The target is chorismate mutase from Photorhabdus.

Target sequence: MTKSEYMTLSMINKQDILQPHRESLDVINMQILTLLSERMKICMKIAEIKAEQDIPMMQPQRITSLLDILRDKSTDFGLRPEYTELVFRLVIEETCRQEEELIDQLLREKKNNNENIAH

Starting binder: MNYEGMSKEELKDLFYSRVESAEKAGETETAHKYRKEFSRLLDRYAKNPENEDRVFEIKYGLYDGAV

The predicted pose of the binder on its target:
Amino acid sequence: MTKSEYMTLSMINKQDILQPHRESLDVINMQILTLLSERMKICMKIAEIKAEQDIPMMQPQRITSLLDILRDKSTDFGLRPEYTELVFRLVIEETCRQEEELIDQLLREKKNNNENIAH
Amino acid sequence: MNYEGMSKEELKDLFYSRVESAEKAGETETAHKYRKEFSRLLDRYAKNPENEDRVFEIKYGLYDGAV
């Protein structure tokens, strides 16, 4: 085995050390996507039900309570409270944006249905 | 509408009252318009870092999908 071949093989072995961890991260990344998707589906279902049942949409204290819990729990999971809060702010922000779009759609559908009935 | 001189808490109380009243009356479009107006107003406040404290929580307290 030449010196060049030995050095190349040693570098290949170093990359192999990381590969199981990268594969584990790939799995975890897909699990995160799955959970975000399921959370969004539940939130949109709740919003749809509230709109159909005339239940108020606003929840004045829920975000404050949720973020306080997440900040308090963060260090138990080895996470910084400010990091966890920023992640969930993005999640909540997108959820509220999609809720706004859902309400826009439902208002348009009611308007169209009323016009069709009157005809 | 001119909201100069109102604190974040005063502005929150005003819009939370408006949205709550509209929702109790079944005026979904009116409630939705107030939520959108409040969001735009708070976004202008958030551009100043000194006002950013709790702006997110105040803004999204008018929505359901936060939980």

Every structure and outcome here is computed, with nothing measured at the bench.

## Mutant 1

We begin with E37L and R44E in the binder's helix 2 and G61A in helix 3. The starting design, our incumbent, has no reliable placement, so we cannot say what these residues touch. The mutant comes out behind in the prediction. It too is unplaced, leaving no contacts to explain why.

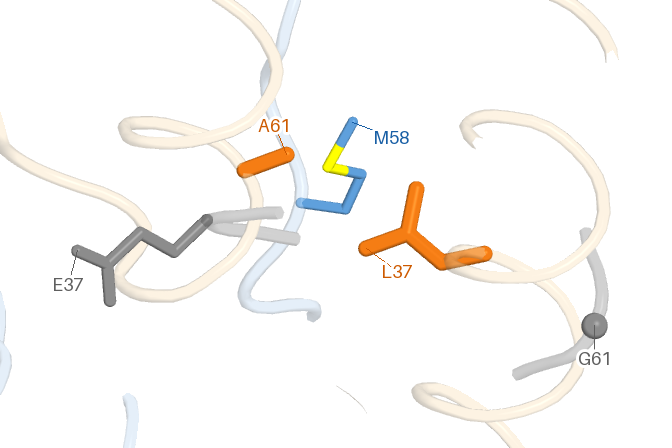
G61A and E37L near target M58, with the old binder overlaid on the new pose: old side chains gray, new ones orange, target residues blue. Throughout, dashed lines are the polar contacts of just the one model drawn; the discussion ignores those that don't recur across predictions.

## Mutant 2

Next come R54L in helix 3 and D64K in the tail that follows it, neither position having known partners. The pair is predicted to destabilize the complex. Docking remains uncertain, and the incumbent stays.

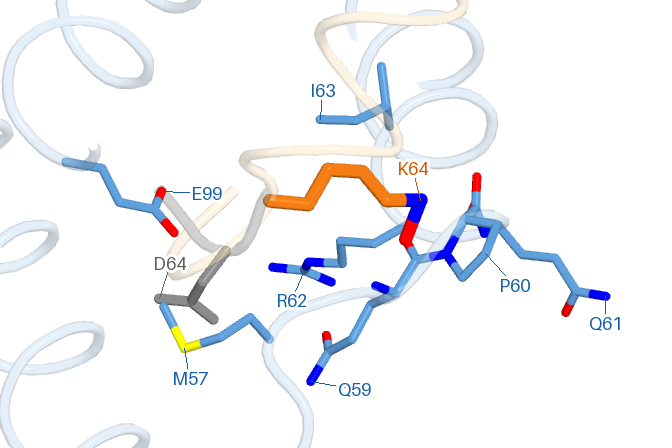
D64K near target M57, Q59 and E99.

## Mutant 3

K36L changes helix 2 and A66P the tail, again at residues without assignable contacts. These replacements are expected to reduce affinity. No dependable pose emerges to suggest a cause, and we drop both.

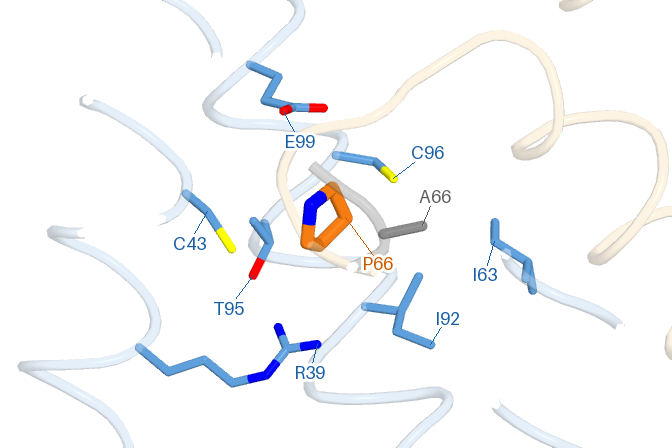
A66P near target R39, C43 and T95.

## Mutant 4

D64G strips the side chain from the tail's aspartate, whose partners are unknown. The mutant comes out ahead in the prediction and becomes the incumbent. Now we have a pose: G64 hydrogen-bonds through its backbone to the target's M57 backbone and to E99. Glycine probably permits a close approach that larger residues obstruct, and it also removes a negative charge near E99.

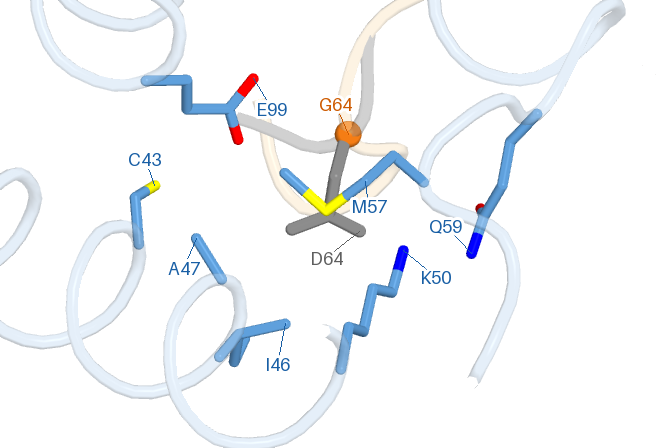
D64G with target K50, M57 and E99.

## Mutant 5

G65Y and A66W put aromatic rings in the tail, where the old residues graze target Q59 and R39, respectively. Together they are predicted to destabilize the complex, so we keep neither. The pose becomes uncertain, perhaps because the tail lacks room for both rings.

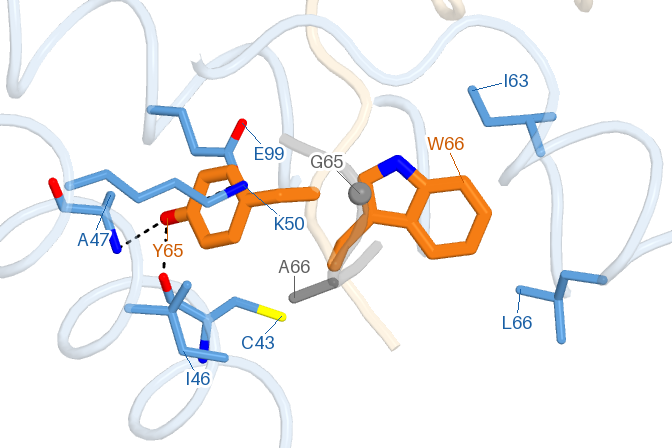
G65Y and A66W near target I46, A47 and K50.

## Mutant 6

Now consider E29A in helix 2, with F56W and E57K in helix 3. Binder E29 touches target L107, while F56 lies against I63, L67, R89, I92 and E93. Binder E57 meets target I63 and T64, close to the similarly charged E85.

The combination is expected to enhance affinity, and we carry it forward. A29 and W56 retain their neighbors, and W56 adds a hydrogen bond to target E93. K57 trades one likely repulsion for another, with target R89, which now forms a salt bridge with binder D53. The new polar links may help, but no single replacement can claim the gain.

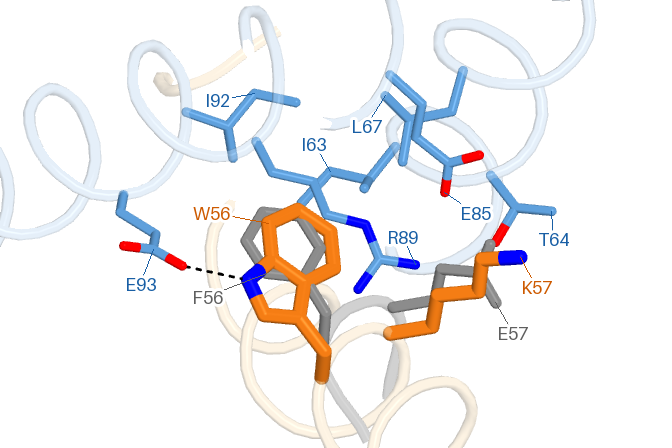
F56W and E57K with target I63, E85, R89 and E93.

## Mutant 7

T28F alters a helix 2 residue touching target L107, and Y60L a helix 3 residue resting on target E93 and C96. In the prediction, this mutant falls behind the incumbent. F28 reaches target A51 and I103, and L60 meets I63, I92 and C96. However, binder G64 loses its backbone bond to target M57, and binder H32 no longer rests against D104, losses that may outweigh the new contacts.

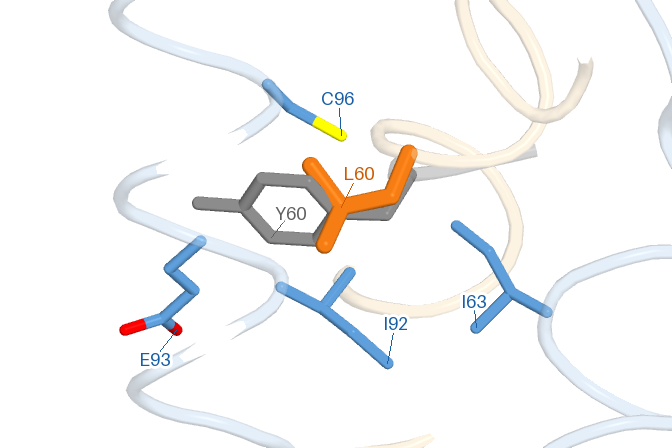
Y60L with target I63, I92, E93 and C96.

## Mutant 8

Y16R replaces a helix 1 tyrosine lying against target M58 and P60. This lone replacement is predicted to destabilize the complex severely, and we discard it. No reliable pose survives. Methionine and proline offer a nonpolar surface, which plausibly suits an aromatic ring better than a charged side chain.

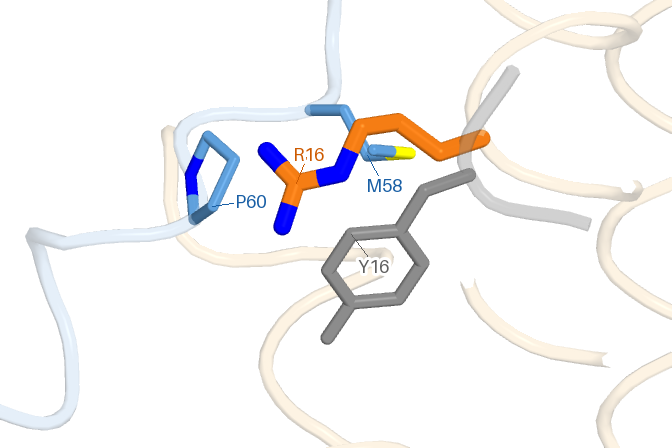
Y16R with target M58 and P60.

## Mutant 9

L62E puts a charge on helix 3, where leucine only brushes target M58. We expect reduced affinity and retain the incumbent. E62 gains a backbone hydrogen bond with target Q59, but binder Y16, T28 and Y63 lose contact with target P60, L107 and C96, respectively. The binder seems to shift, giving up more than it gains.

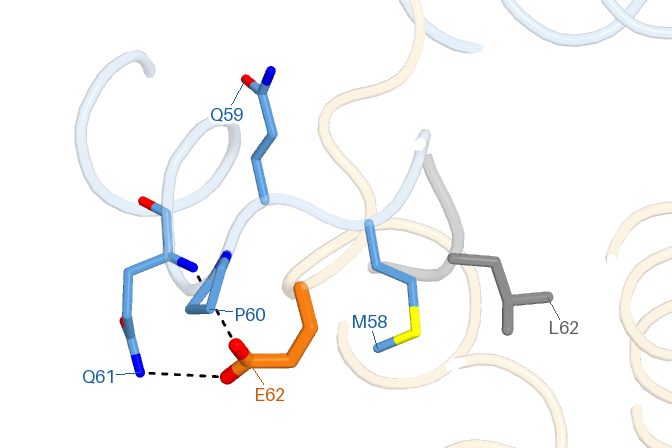
L62E near target M58 and Q59, with the old binder overlaid on the new pose.

## Mutant 10

Here Y16P joins R35I and K36E in helix 2. Binder Y16 covers target M58 and P60, R35 skims M57, M58 and I103, and K36 touches E100 and forms a salt bridge with D104. The mutant comes out far behind in the prediction, with no trustworthy pose. Proline may distort helix 1, and glutamate may repel the target's acids; either could suffice.

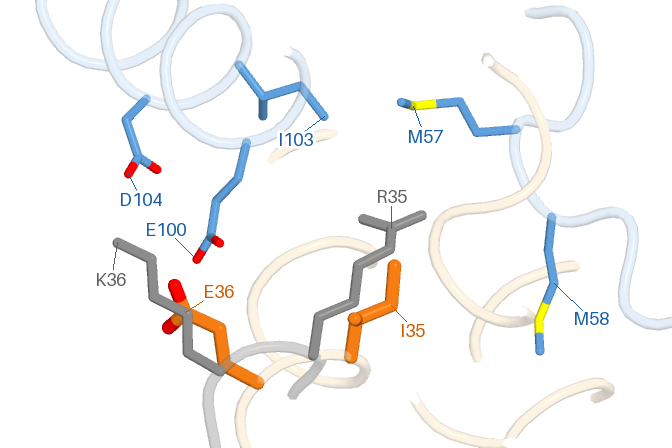
K36E and R35I with target M58, E100 and D104.

## Mutant 11

We try A29E, D53S and G61P. Binder A29 touches target L107, D53 pairs with R89 near E85, and G61 lightly meets M58 through P60 and I63. A large drop in affinity is expected, so the incumbent stands. The placement is lost. Glutamate at 29 was tolerated earlier, so suspicion falls on the missing salt bridge or the proline in helix 3.

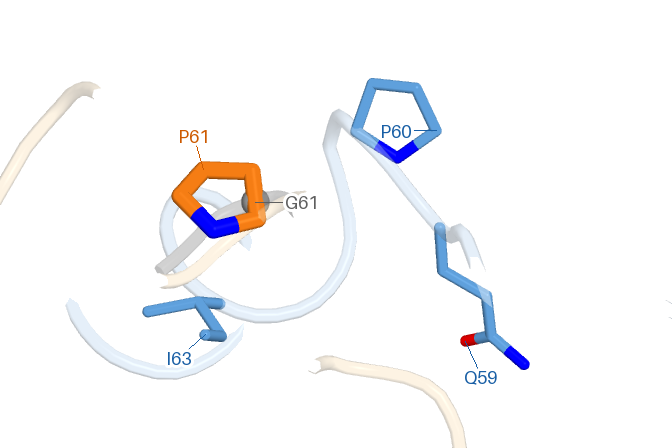
G61P with target Q59, P60 and I63.

## Mutant 12

H32N changes a helix 2 histidine that contacts target E100, I103, D104 and L107, hydrogen-bonding to D104. G61I and G64F enlarge the binder's glycines beside target Q59 and M57. The set is predicted to destabilize the complex greatly and is dropped. With docking uncertain, crowding at the former glycines is one possible cause, and losing the histidine's broad contact another.

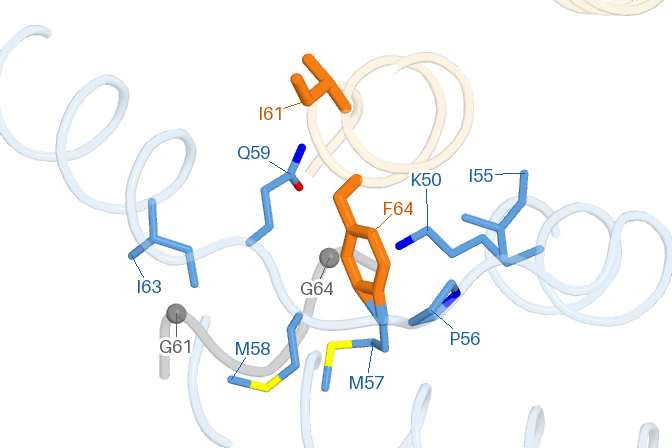
G64F and G61I with target M57, M58 and Q59.

## Mutant 13

V19I enlarges a helix 1 residue touching target M58, while K57Y removes the positive charge near target R89. This mutant comes out ahead in the prediction, giving us a new incumbent. I19 still meets M58, and Y57 lies against target I63 and L67, hydrogen-bonding to R71 and E85. A neutral ring with a hydroxyl seems suited to this mixed surface, although isoleucine may contribute too.

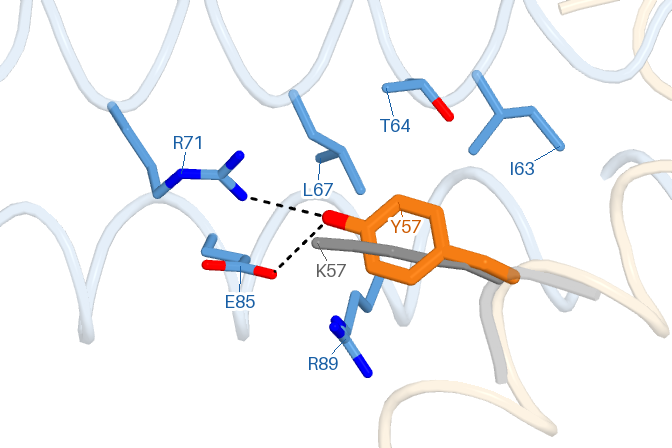
K57Y with target I63, L67, R71 and E85.

## Mutant 14

Now we combine K8L, T28S, W56Y and G61A. K8, in helix 1, has no persistent partner, and T28 touches target L107. W56 spans the target patch around I63 and I92 and bonds to E93, while G61 skirts the target's M58 to P60 loop.

The combination is predicted to stabilize the complex greatly, and it becomes the incumbent. S28 hydrogen-bonds to target D54. Y56 contacts target I63 and R89, bonding to the latter's backbone. A61 rests on target P60 and makes a backbone bond with Q59, while L8 still has no steady contact.

Elsewhere, binder Y60 gains target I63 and I92, and H32 bonds to E100's backbone, though Y57 loses its bond to R71. The smaller ring at 56 may let helix 3 settle more closely, but the credit belongs to the group.

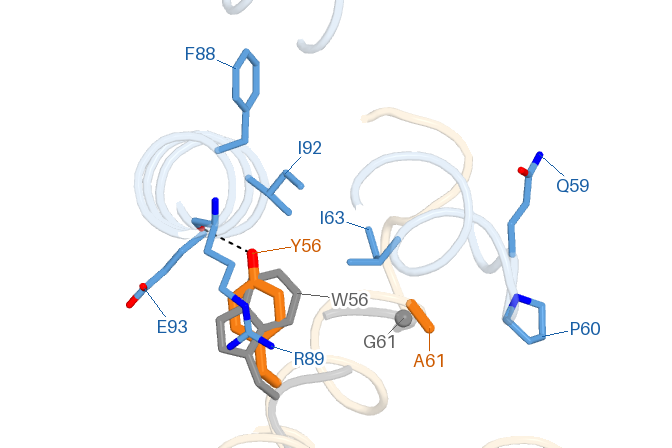
W56Y and G61A with target Q59, P60, I63 and R89.

## Mutant 15

Y16R removes the ring over target M58 and P60, and A66F enlarges a tail residue nestled against target I46 and A47. Affinity is expected to fall sharply, and we keep neither. The pose is unresolved. Since Y16R alone had that effect earlier, we learn little about phenylalanine.

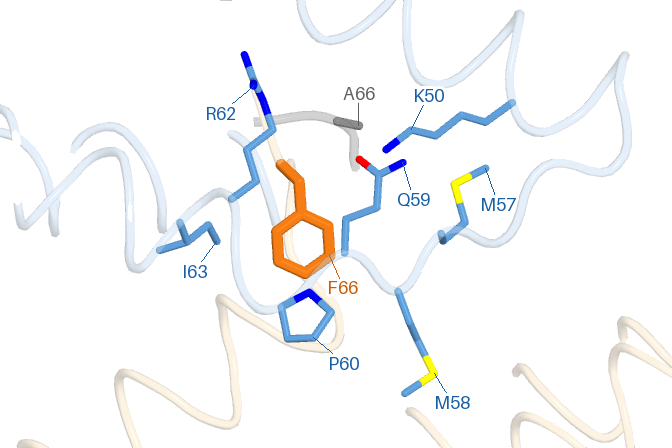
A66F near target K50, M57 and R62.

## Mutant 16

Take I19E, R35H and V67D. Binder I19 rests on target M58, R35 grazes M57 and I103, and the terminal V67 touches T95 while its backbone bonds to R39. The prediction puts this mutant far behind the incumbent. It has no convincing placement, possibly because two nonpolar contacts become charges that are costly to bury.

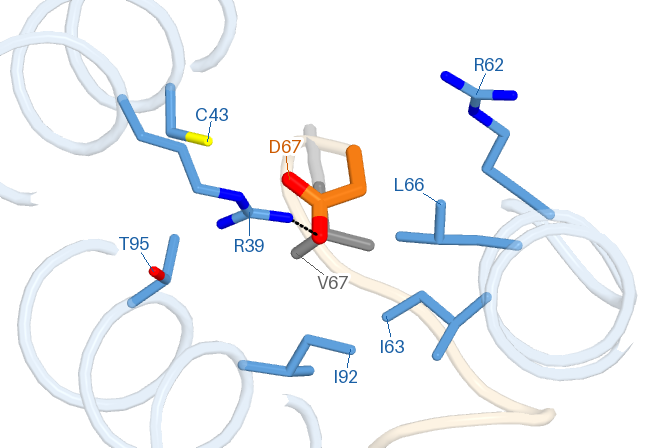
V67D with target R39, I92 and T95.

## Mutant 17

K36Q neutralizes the partner of target D104, alongside Y60E, L62R and Y63H in helix 3. Binder Y60 covers target I63, I92, E93 and C96; L62 brushes M57 and M58; and Y63 meets C96, E99, E100 and I103. Strong destabilization is predicted, so the incumbent remains. Docking becomes unreliable, plausibly from losing two broad tyrosine contacts and a salt bridge together.

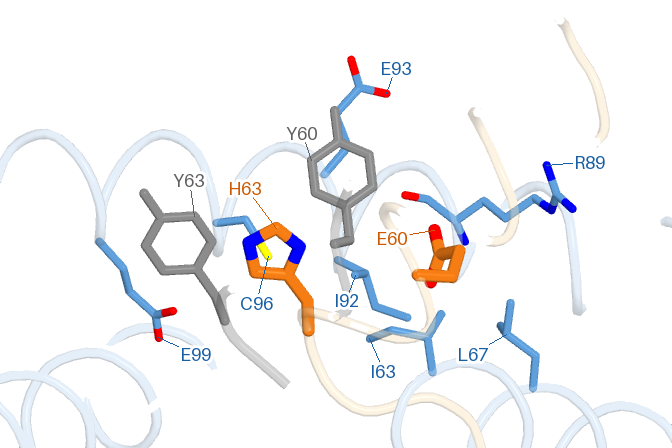
Y63H and Y60E near target I92, E93 and C96, with the mutant overlaid on the earlier pose.

## Mutant 18

Y63H shrinks the ring beside target C96 and I103, and G64T adds a branched side chain where the backbone bonds to target M57. The pair comes out far behind in the prediction and is set aside. No firm pose remains. That fits a need for glycine at 64, though histidine could also be responsible.

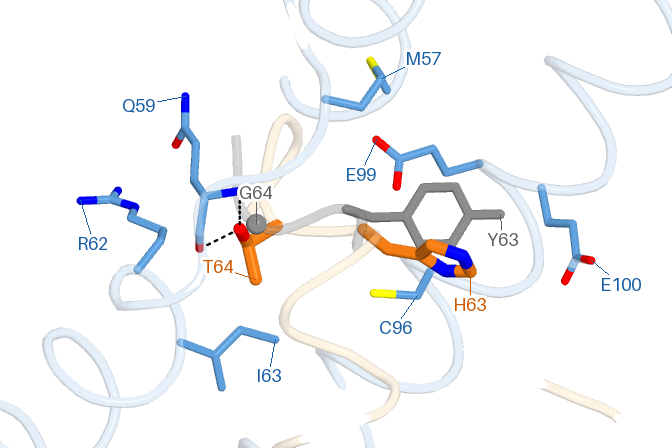
Y63H and G64T with target M57, C96 and E99.

## Mutant 19

Y16R, at the contact with target M58 and P60, is paired with E23R. Binder E23, also in helix 1, touches target P56 and M57 and hydrogen-bonds to the backbones of M57 and M58. We expect greatly reduced affinity. The pose is again uncertain. Arginine cannot accept hydrogen bonds as glutamate does, but Y16R alone could explain the result.

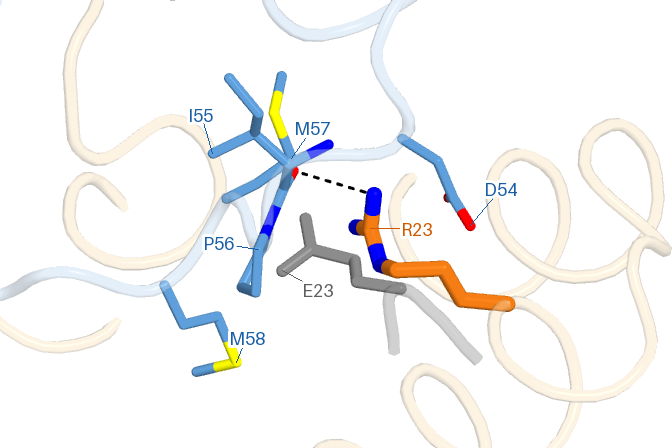
E23R with target P56, M57 and M58.

## What the predictions favor

The best design is mutant 14, far ahead of the start in the prediction and with a confidently modelled interface.

Final binder: MNYEGMSLEELKDLFYSRIESAEKAGESATAHKYRKEFSRLLDRYAKNPENEDRVYYIKYALYGGAV

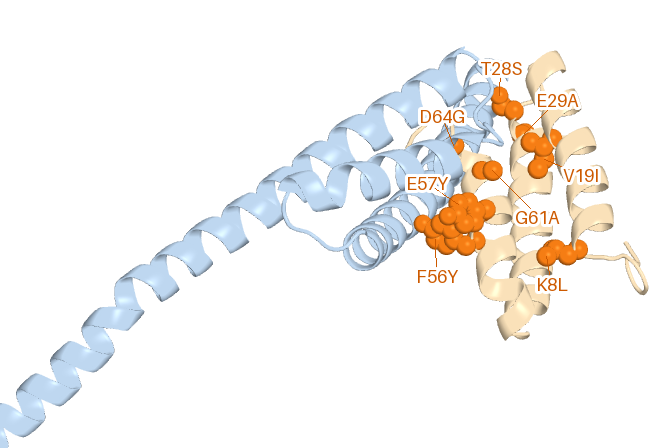
The final complex, with the target pale blue, the binder pale orange and side chains that differ from the start as orange spheres.

The predictions favor covering the target's M58 and P60 with an aromatic ring at binder position 16 and nonpolar residues at 19 and 61, while E23 bonds to that loop's backbone. Along helix 3, tyrosines at 56, 57, 60 and 63 supply rings for the target's I63, L67, I92, C96 and I103, with hydrogen bonds from 56 and 57.

Around them, the favored design pairs binder S28 with target D54, H32 and K36 with D104, and D53 with R89. Its tail stays small, with glycines at 64 and 65 bonding to target M57, followed by alanine and valine.

The clearest things to avoid are arginine at 16, glutamate at 62 and a charged side chain at 64. Bulky tail residues, prolines within helices and lost salt bridges also look unfavorable, though that evidence comes from combined replacements.